The target is a VOC domain-containing protein.

Target sequence: MNLNQLDIIVSNVPQVCADLEHILDKKADYADDGFAQFTIGSHCLMLSQNHLVPLENFQSGIIIHIEVEDVDQNYKRLNELGIKVLHGPTVTDWGTESLLVQGPAGLVLDFYRMK

Starting binder: NNLEAALEAVSPAGGEARSRIDGDEAEAEFEIDGYELELEARERDDGSLRVRIEAPDIGLELNINVLPSAAPDLRDVVRKRLRNHVAQLELAAQ

Predicted structure:
């Protein structure tokens, strides 16, 4: 059993996709008007306008933790893009450096590194 | 090439599909879950694909940008989009 895909229901896939491309510094693998996906390591982050069942659009309450090589370099880049920093960069008591930023559609992204 | 990877991805193993490649363009007819689909694709200079998928019987039309690394997965993505489309038609009919 593998948890390898996360599908976020949003009303404006092209706009959320474009915002994520900037924040992740990465192009979507696949994109159309109602669906997009990003491969991040061994996992897939997907955006969907519609689904097999009726669901409300995503609002909040998810943090996506993305391990990166250089948290401070990502901080500089994201600041220059005008992305809202929610917390950090800071070193935690348990030995990580962490940077939380506001993503599109209520997503929160944590760019982190093990120290 | 990336057009060949996309055509191979949409063709079921051991199934019959009709496809053609002519330069940087391709066409195919194939089936997913009992629905007939048509594909038109063009490979861009950077290797990415512009892909149009149609299932006229159910009014599905997809206009897709696909990175070369994702071309082998195209069938699975199209199946996902097809299933979501059919589910929306069924909900609308209720």

All structures and binding effects here are computed rather than measured, and may be mistaken.

## R81A

The starting binder is the first reference. Its Arg81, on helix 2, forms a salt bridge with target Asp32 and lies against target Gly34 and Phe35. With R81A, predicted affinity is far lower, and the model finds no reliable placement for the binder. Alanine has neither the charge nor the reach of arginine, and losing both is the likely cause.

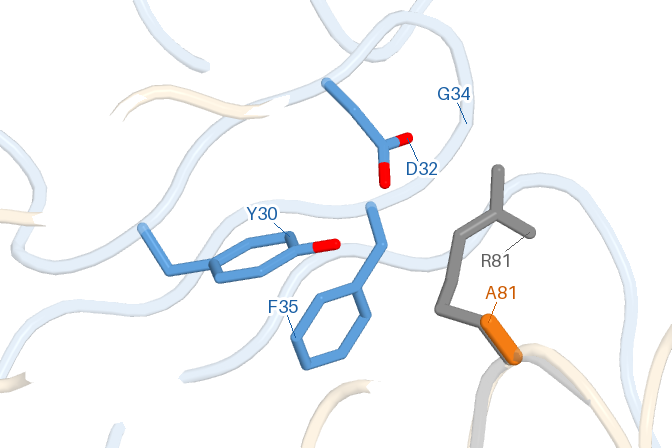
R81A overlaid on the reference pose, with the old side chain gray, the new one orange and target Tyr30, Asp32, Gly34 and Phe35 blue. These views use one predicted model apiece and draw its polar contacts as dashes; the description keeps to bonds found in a majority of the models.

## L67P

Binder Leu67, in the loop after strand 5, rests against target Lys27, Ala28 and Asp29, and its backbone hydrogen-bonds to that of Asp29. L67P is predicted to impair binding severely, leaving no dependable pose. Proline lacks an amide hydrogen and restricts the backbone, so it probably disrupts this pairing.

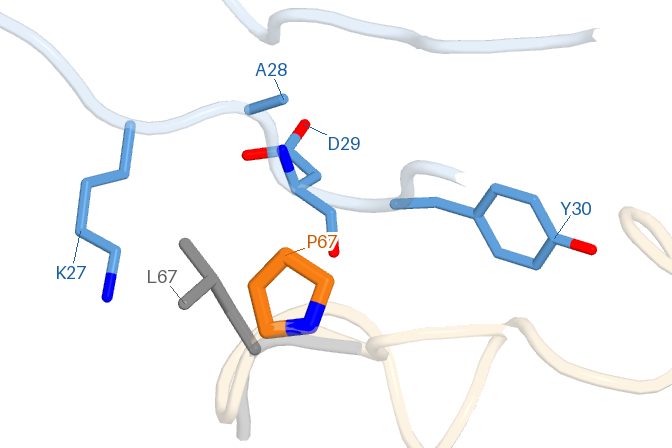
L67P overlaid on the reference pose, beside target Lys27 to Tyr30.

## I64V + N84F + A87R

Binder Ile64, on strand 5, touches target Tyr30. On helix 2, Asn84 hydrogen-bonds to the backbone of target Asn50 and contacts His51, while Ala87 meets target Leu52. The modelled interface deteriorates with these swaps.

Val64 and Arg87 keep the old partners. Phe84 lies against target Asn50 and Leu52 without the hydrogen bond, and binder Arg81 loses target Gly34. The missing bond may matter, but no swap is tested alone.

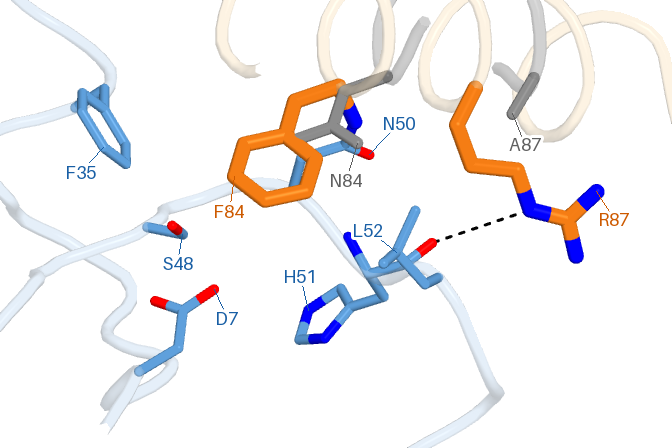
N84F and A87R near target Asn50, His51 and Leu52.

## I64E + N65Y + N84Y

Binder Ile64 and Asn84 start with the same contacts, and Asn65 pairs its backbone with that of target Ala31. This variant is much less likely to bind, by the model, and has no trustworthy pose. A charge at 64, in place of a hydrophobic contact with target Tyr30, is one suspect, though either tyrosine could contribute.

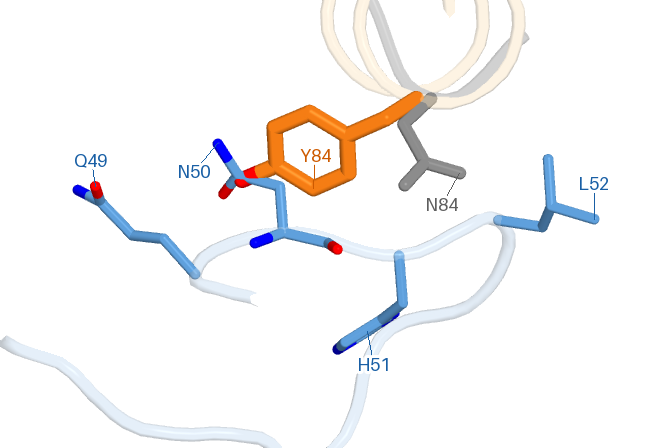
N84Y overlaid on the reference pose, near target Gln49 to Leu52.

## N65S + K80R + N84Q

Binder Asn65 pairs with target Ala31, and Asn84 bonds to target Asn50. Lys80, on helix 2, forms a salt bridge with target Asp7 and touches Phe35. Predicted affinity is higher, and this variant becomes the reference.

Ser65 preserves the backbone pairing. Arg80 keeps lysine's contacts, adds a hydrogen bond to target Gln5 and reaches Met46. Gln84 only brushes target Ser48, Asn50 and Leu52, and binder Val66 loses its contact with target Tyr30. Arginine's broader charged group is a plausible source of the gain, but the credit cannot be divided among the swaps.

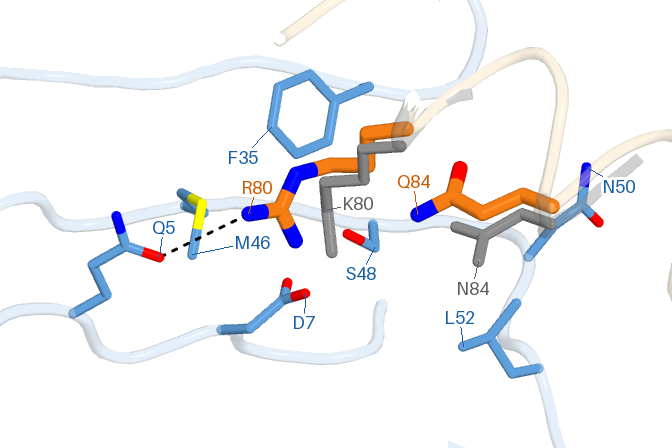
K80R and N84Q with target Gln5, Asp7, Phe35, Met46 and Asn50.

## Q84Y

Binder Gln84 makes only glancing contact with target Ser48, Asn50 and Leu52. Q84Y leaves predicted affinity essentially unchanged, so glutamine stays. The tyrosine hydrogen-bonds to target His51 and lies against His51 and Leu52, and binder Val66 regains target Tyr30. The position evidently has room for a ring, but the added contacts bring no clear benefit.

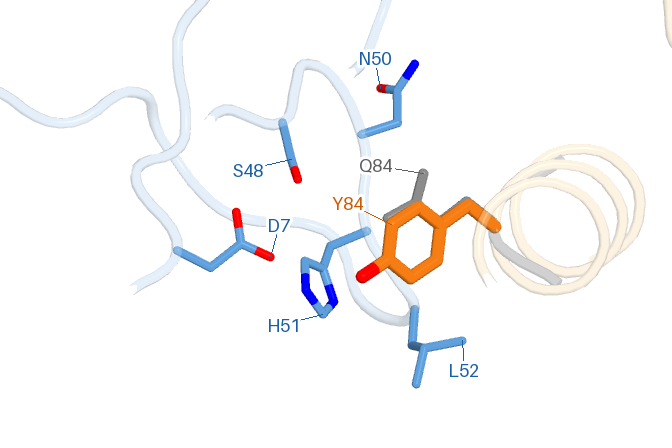
Q84Y beside target Ser48, Asn50, His51 and Leu52.

## D73G

Binder Asp73, in the loop just before helix 2, has no lasting contact with the target. The modelled interface improves with D73G, which is carried forward in the new reference.

The backbones of binder Gly73 and Ala70 now hydrogen-bond to target Tyr30. Binder Ala70 and Val66 also settle against that tyrosine, while Leu74 draws back. Glycine's flexibility probably lets the loop close around Tyr30, and removing a negative charge near an acidic target strand may help too.

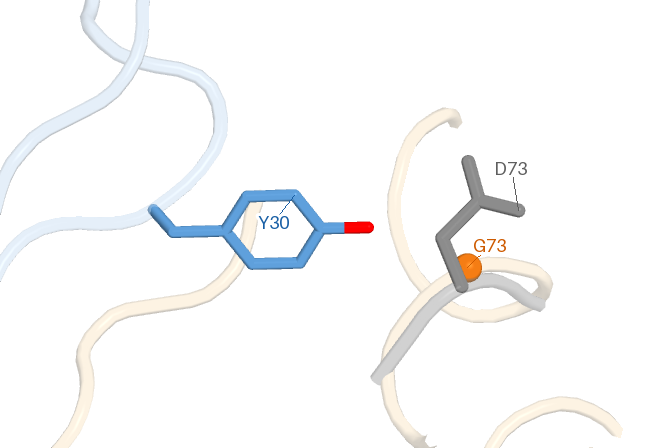
D73G next to target Tyr30.

## R81N

Binder Arg81 still bridges to target Asp32 and covers Gly34 and Phe35. By the model, R81N is far less likely to bind, and its position on the target is uncertain. Asparagine is polar but short and neutral, so it apparently replaces arginine no better than alanine does.

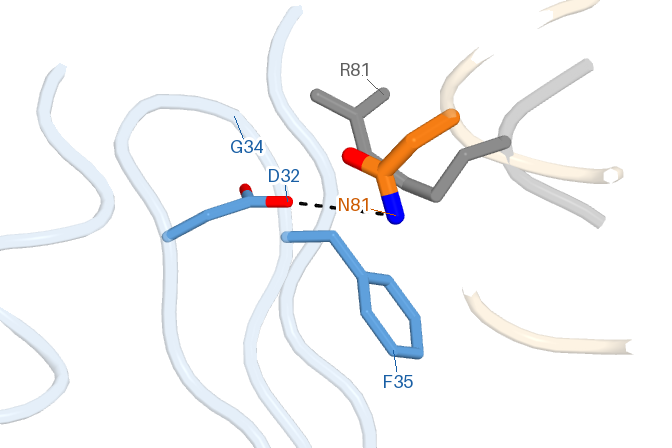
R81N with target Asp32, Gly34 and Phe35.

## L74I

Binder Leu74, at the start of helix 2, now only grazes target Tyr30. With L74I the modelled interface is about as good as before, and the reference keeps leucine. Isoleucine makes fuller contact with the tyrosine, yet the two similarly sized, branched hydrophobic side chains seem interchangeable here.

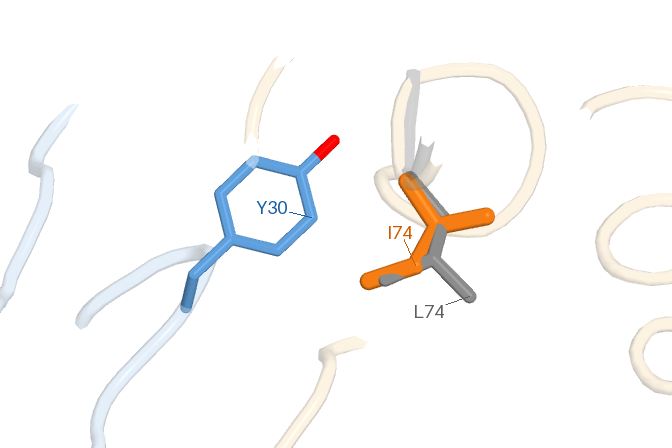
L74I beside target Tyr30.

## L74M

L74M replaces the same binder leucine at the fringe of target Tyr30. This swap is predicted to impair binding. Methionine also just skims the ring, but binder Ala70 and Gly73 lose their hydrogen bonds to it, and Ala70 no longer rests against it. The longer, unbranched side chain may support the neighbouring loop less well.

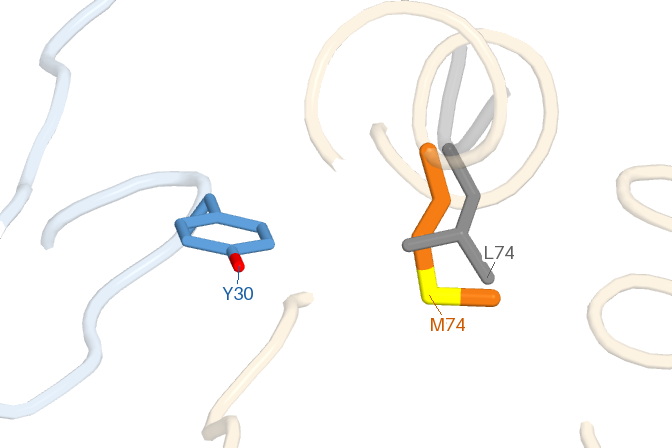
L74M beside target Tyr30.

## L74K

L74K puts a charged residue where binder Leu74 lightly meets target Tyr30. Predicted affinity is much lower, and no convincing pose emerges. Lysine is long and flexible like methionine, and its charge probably adds a further cost in these hydrophobic surroundings.

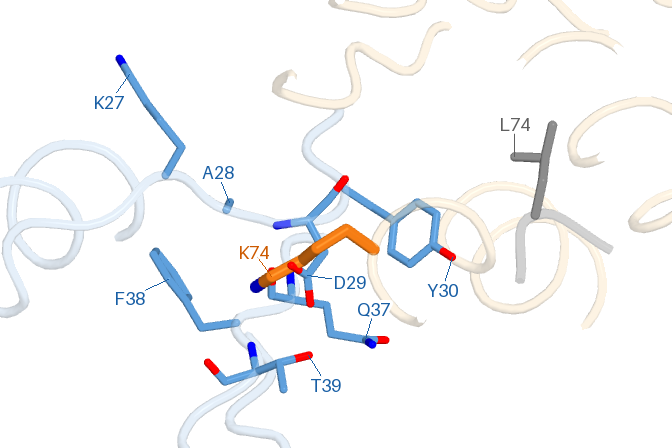
L74K overlaid on the reference pose, near target Asp29, Tyr30 and Gln37.

## R80Q

Binder Arg80 forms a salt bridge with target Asp7 and lies across Phe35 and Met46. R80Q is less likely to bind, by the model. Glutamine retains only the Phe35 contact. Both lysine and arginine pair with Asp7, so the loss suggests that this position needs a long, positively charged side chain.

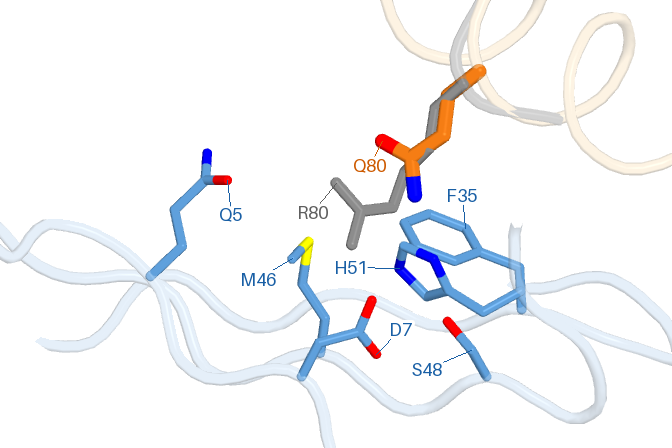
R80Q with target Asp7, Phe35 and Met46.

## I64N

In the reference, binder Ile64 has only faint contact with target Tyr30, Ala31 and Asp32. The modelled interface deteriorates sharply with I64N.

Asn64 hydrogen-bonds to target Tyr30 and touches Asp32, and binder Leu74 returns to the tyrosine. However, binder Ala70 and Gly73 lose their hold on it. The new bond seems to come at the loop's expense, and a polar residue may also unsettle the binder's hydrophobic interior.

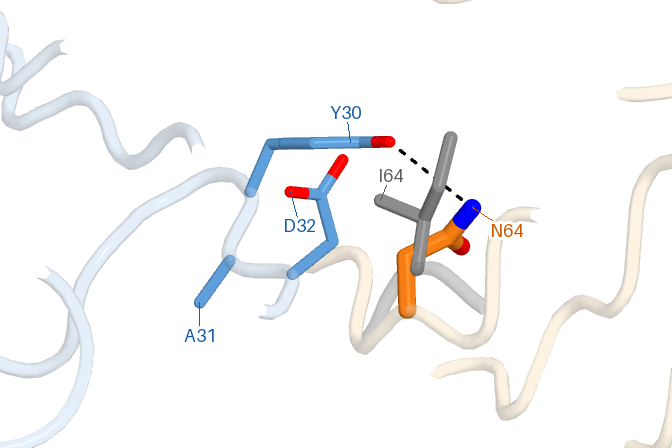
I64N beside target Tyr30, Ala31 and Asp32.

## S65L + L67K + L74D

Binder Ser65 and Leu67 pair their backbones with target Ala31 and Asp29, respectively. Leu67 also covers target Lys27 and Ala28, and Leu74 borders target Tyr30. Together, the swaps are predicted to impair binding heavily, and the model cannot place the binder with confidence. Given the result with lysine at 74, aspartate there is a likely contributor, although the other swaps may share the blame.

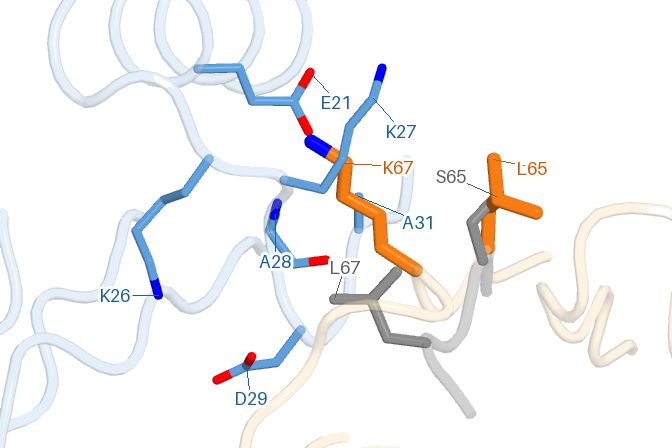
L67K and S65L overlaid on the reference pose, along target Lys27, Ala28, Asp29 and Ala31.

## V66D

Binder Val66, on strand 5, sits against the ring of target Tyr30. V66D has far lower predicted affinity and no well-defined pose. Aspartate is poorly suited to both a strand and a hydrophobic contact, and repulsion from nearby target Asp29 could add to the penalty.

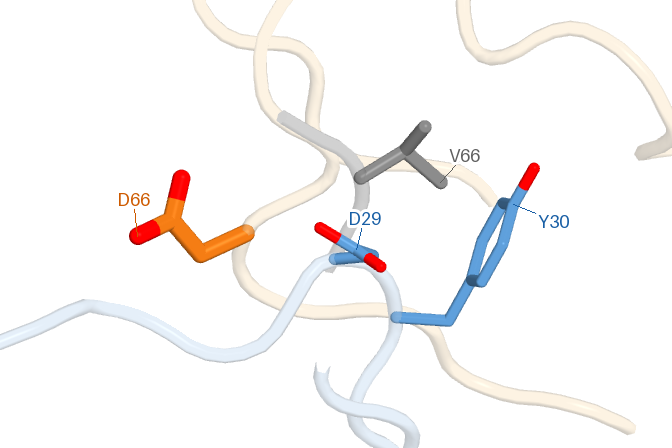
V66D overlaid on the reference pose, near target Asp29 and Tyr30.

## R81M

R81M exchanges binder Arg81, the partner of target Asp32, Gly34 and Phe35, for a long, neutral side chain. The modelled interface deteriorates greatly.

Met81 touches target Asp32 and Phe35 but cannot form a salt bridge. Binder Asn63 gains a backbone hydrogen bond to target Asp32, and Ile64 moves against that residue, without making up the loss. Alongside the alanine and asparagine results, this suggests that length is insufficient without the charge.

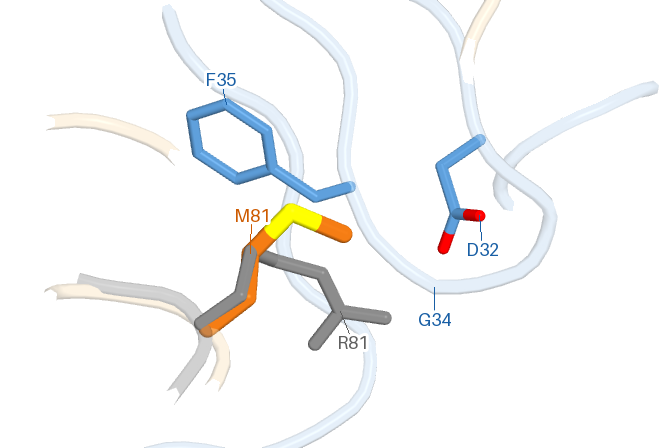
R81M with target Asp32, Gly34 and Phe35.

## L67Q + Q84K + L91I

Binder Leu67 lies along target Lys27 to Asp29. In the current reference, Gln84 hydrogen-bonds to the backbone of target Asn50, and Leu91, late in helix 2, contacts target Pro54. The model rates this variant much less likely to bind.

Gln67 keeps the backbone pairing but loses target Ala28. Lys84 touches target Asn50 without the hydrogen bond, and Ile91 merely brushes target Leu52. Binder Arg80 and Ala87 also lose target Phe35 and Leu52, respectively. The helix appears to sit less snugly, though no single swap can be blamed.

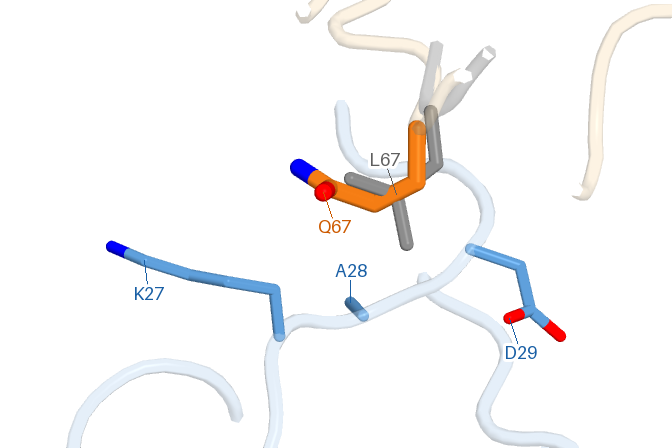
L67Q beside target Lys27, Ala28 and Asp29.

## L62F + N63S + R81I

On strand 5, binder Leu62 grazes target Asp32, and Asn63 grazes Ala31 and Asp32. Binder Arg81 holds its salt bridge to the same aspartate. Predicted affinity is far lower, with no credible pose. Every single swap of Arg81 also carries a large penalty, so isoleucine could account for this, leaving the effect of the strand swaps unknown.

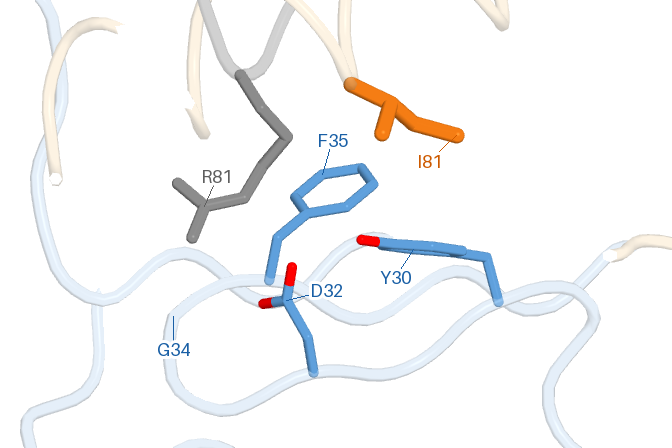
R81I overlaid on the reference pose, near target Tyr30, Asp32, Gly34 and Phe35.

## I64V + L67D + Q88A

Binder Ile64 lightly touches target Tyr30 to Asp32, and Leu67 covers target Lys27 to Asp29. Gln88, on helix 2, rests against target Asn50 and hydrogen-bonds to the backbone of His51. The combination is predicted to impair binding strongly.

Binder Val64 and Leu74 meet target Tyr30. Asp67 keeps the backbone pairing but touches only target Asp29, a like charge. Ala88 makes no stable contact, and binder Leu91 loses target Pro54. Loosening at both the loop and the helix end probably contributes, in unknown proportions.

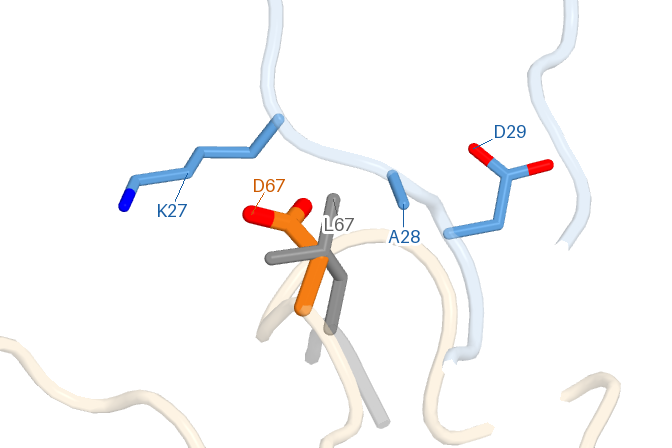
L67D beside target Lys27, Ala28 and Asp29.

## The final design and what the target wants

The best design carries N65S + D73G + K80R + N84Q. By the model, it is far more likely to bind than the starting binder, and its interface is confidently predicted.

Final binder: NNLEAALEAVSPAGGEARSRIDGDEAEAEFEIDGYELELEARERDDGSLRVRIEAPDIGLELNISVLPSAAPGLRDVVRRRLRQHVAQLELAAQ

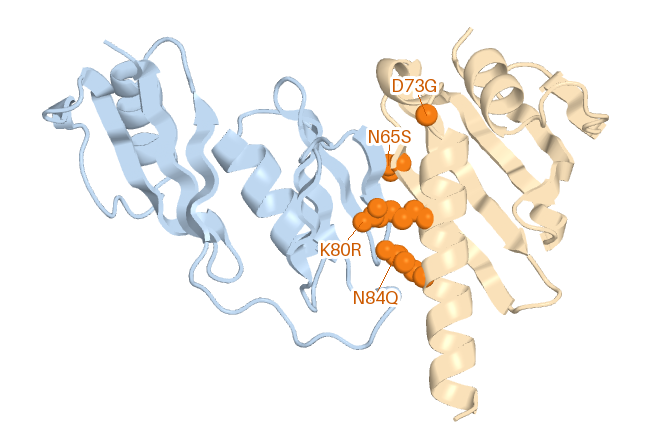
The whole final complex, with the target pale blue, the binder pale orange and side chains that differ from the start as orange spheres.

The predictions favor a binder that pairs its backbone with target Asp29 and Ala31, through positions 67 and 65, and encloses target Tyr30. That enclosure uses hydrophobic Val66 and Val77, the backbones of Ala70 and a flexible Gly73, and support from Ile64 and leucine or isoleucine at 74. Leucine at 67 covers the neighbouring target residues.

On helix 2, the predictions favor arginine at 81 for target Asp32 and a long, positive side chain at 80 for target Asp7, both lying against target Phe35. Further along, binder Gln84, Ala87, Gln88 and Leu91 meet the target loop from Asn50 to Pro54. Position 84 accepts tyrosine as well as glutamine, while the others are probed only in combinations.

The swaps to avoid, by the model, are neutral residues at 80 or 81, proline at 67, aspartate at 66, asparagine at 64, and methionine or lysine at 74. A new contact appears to be a poor trade if it costs a salt bridge or the loop's hold on target Tyr30.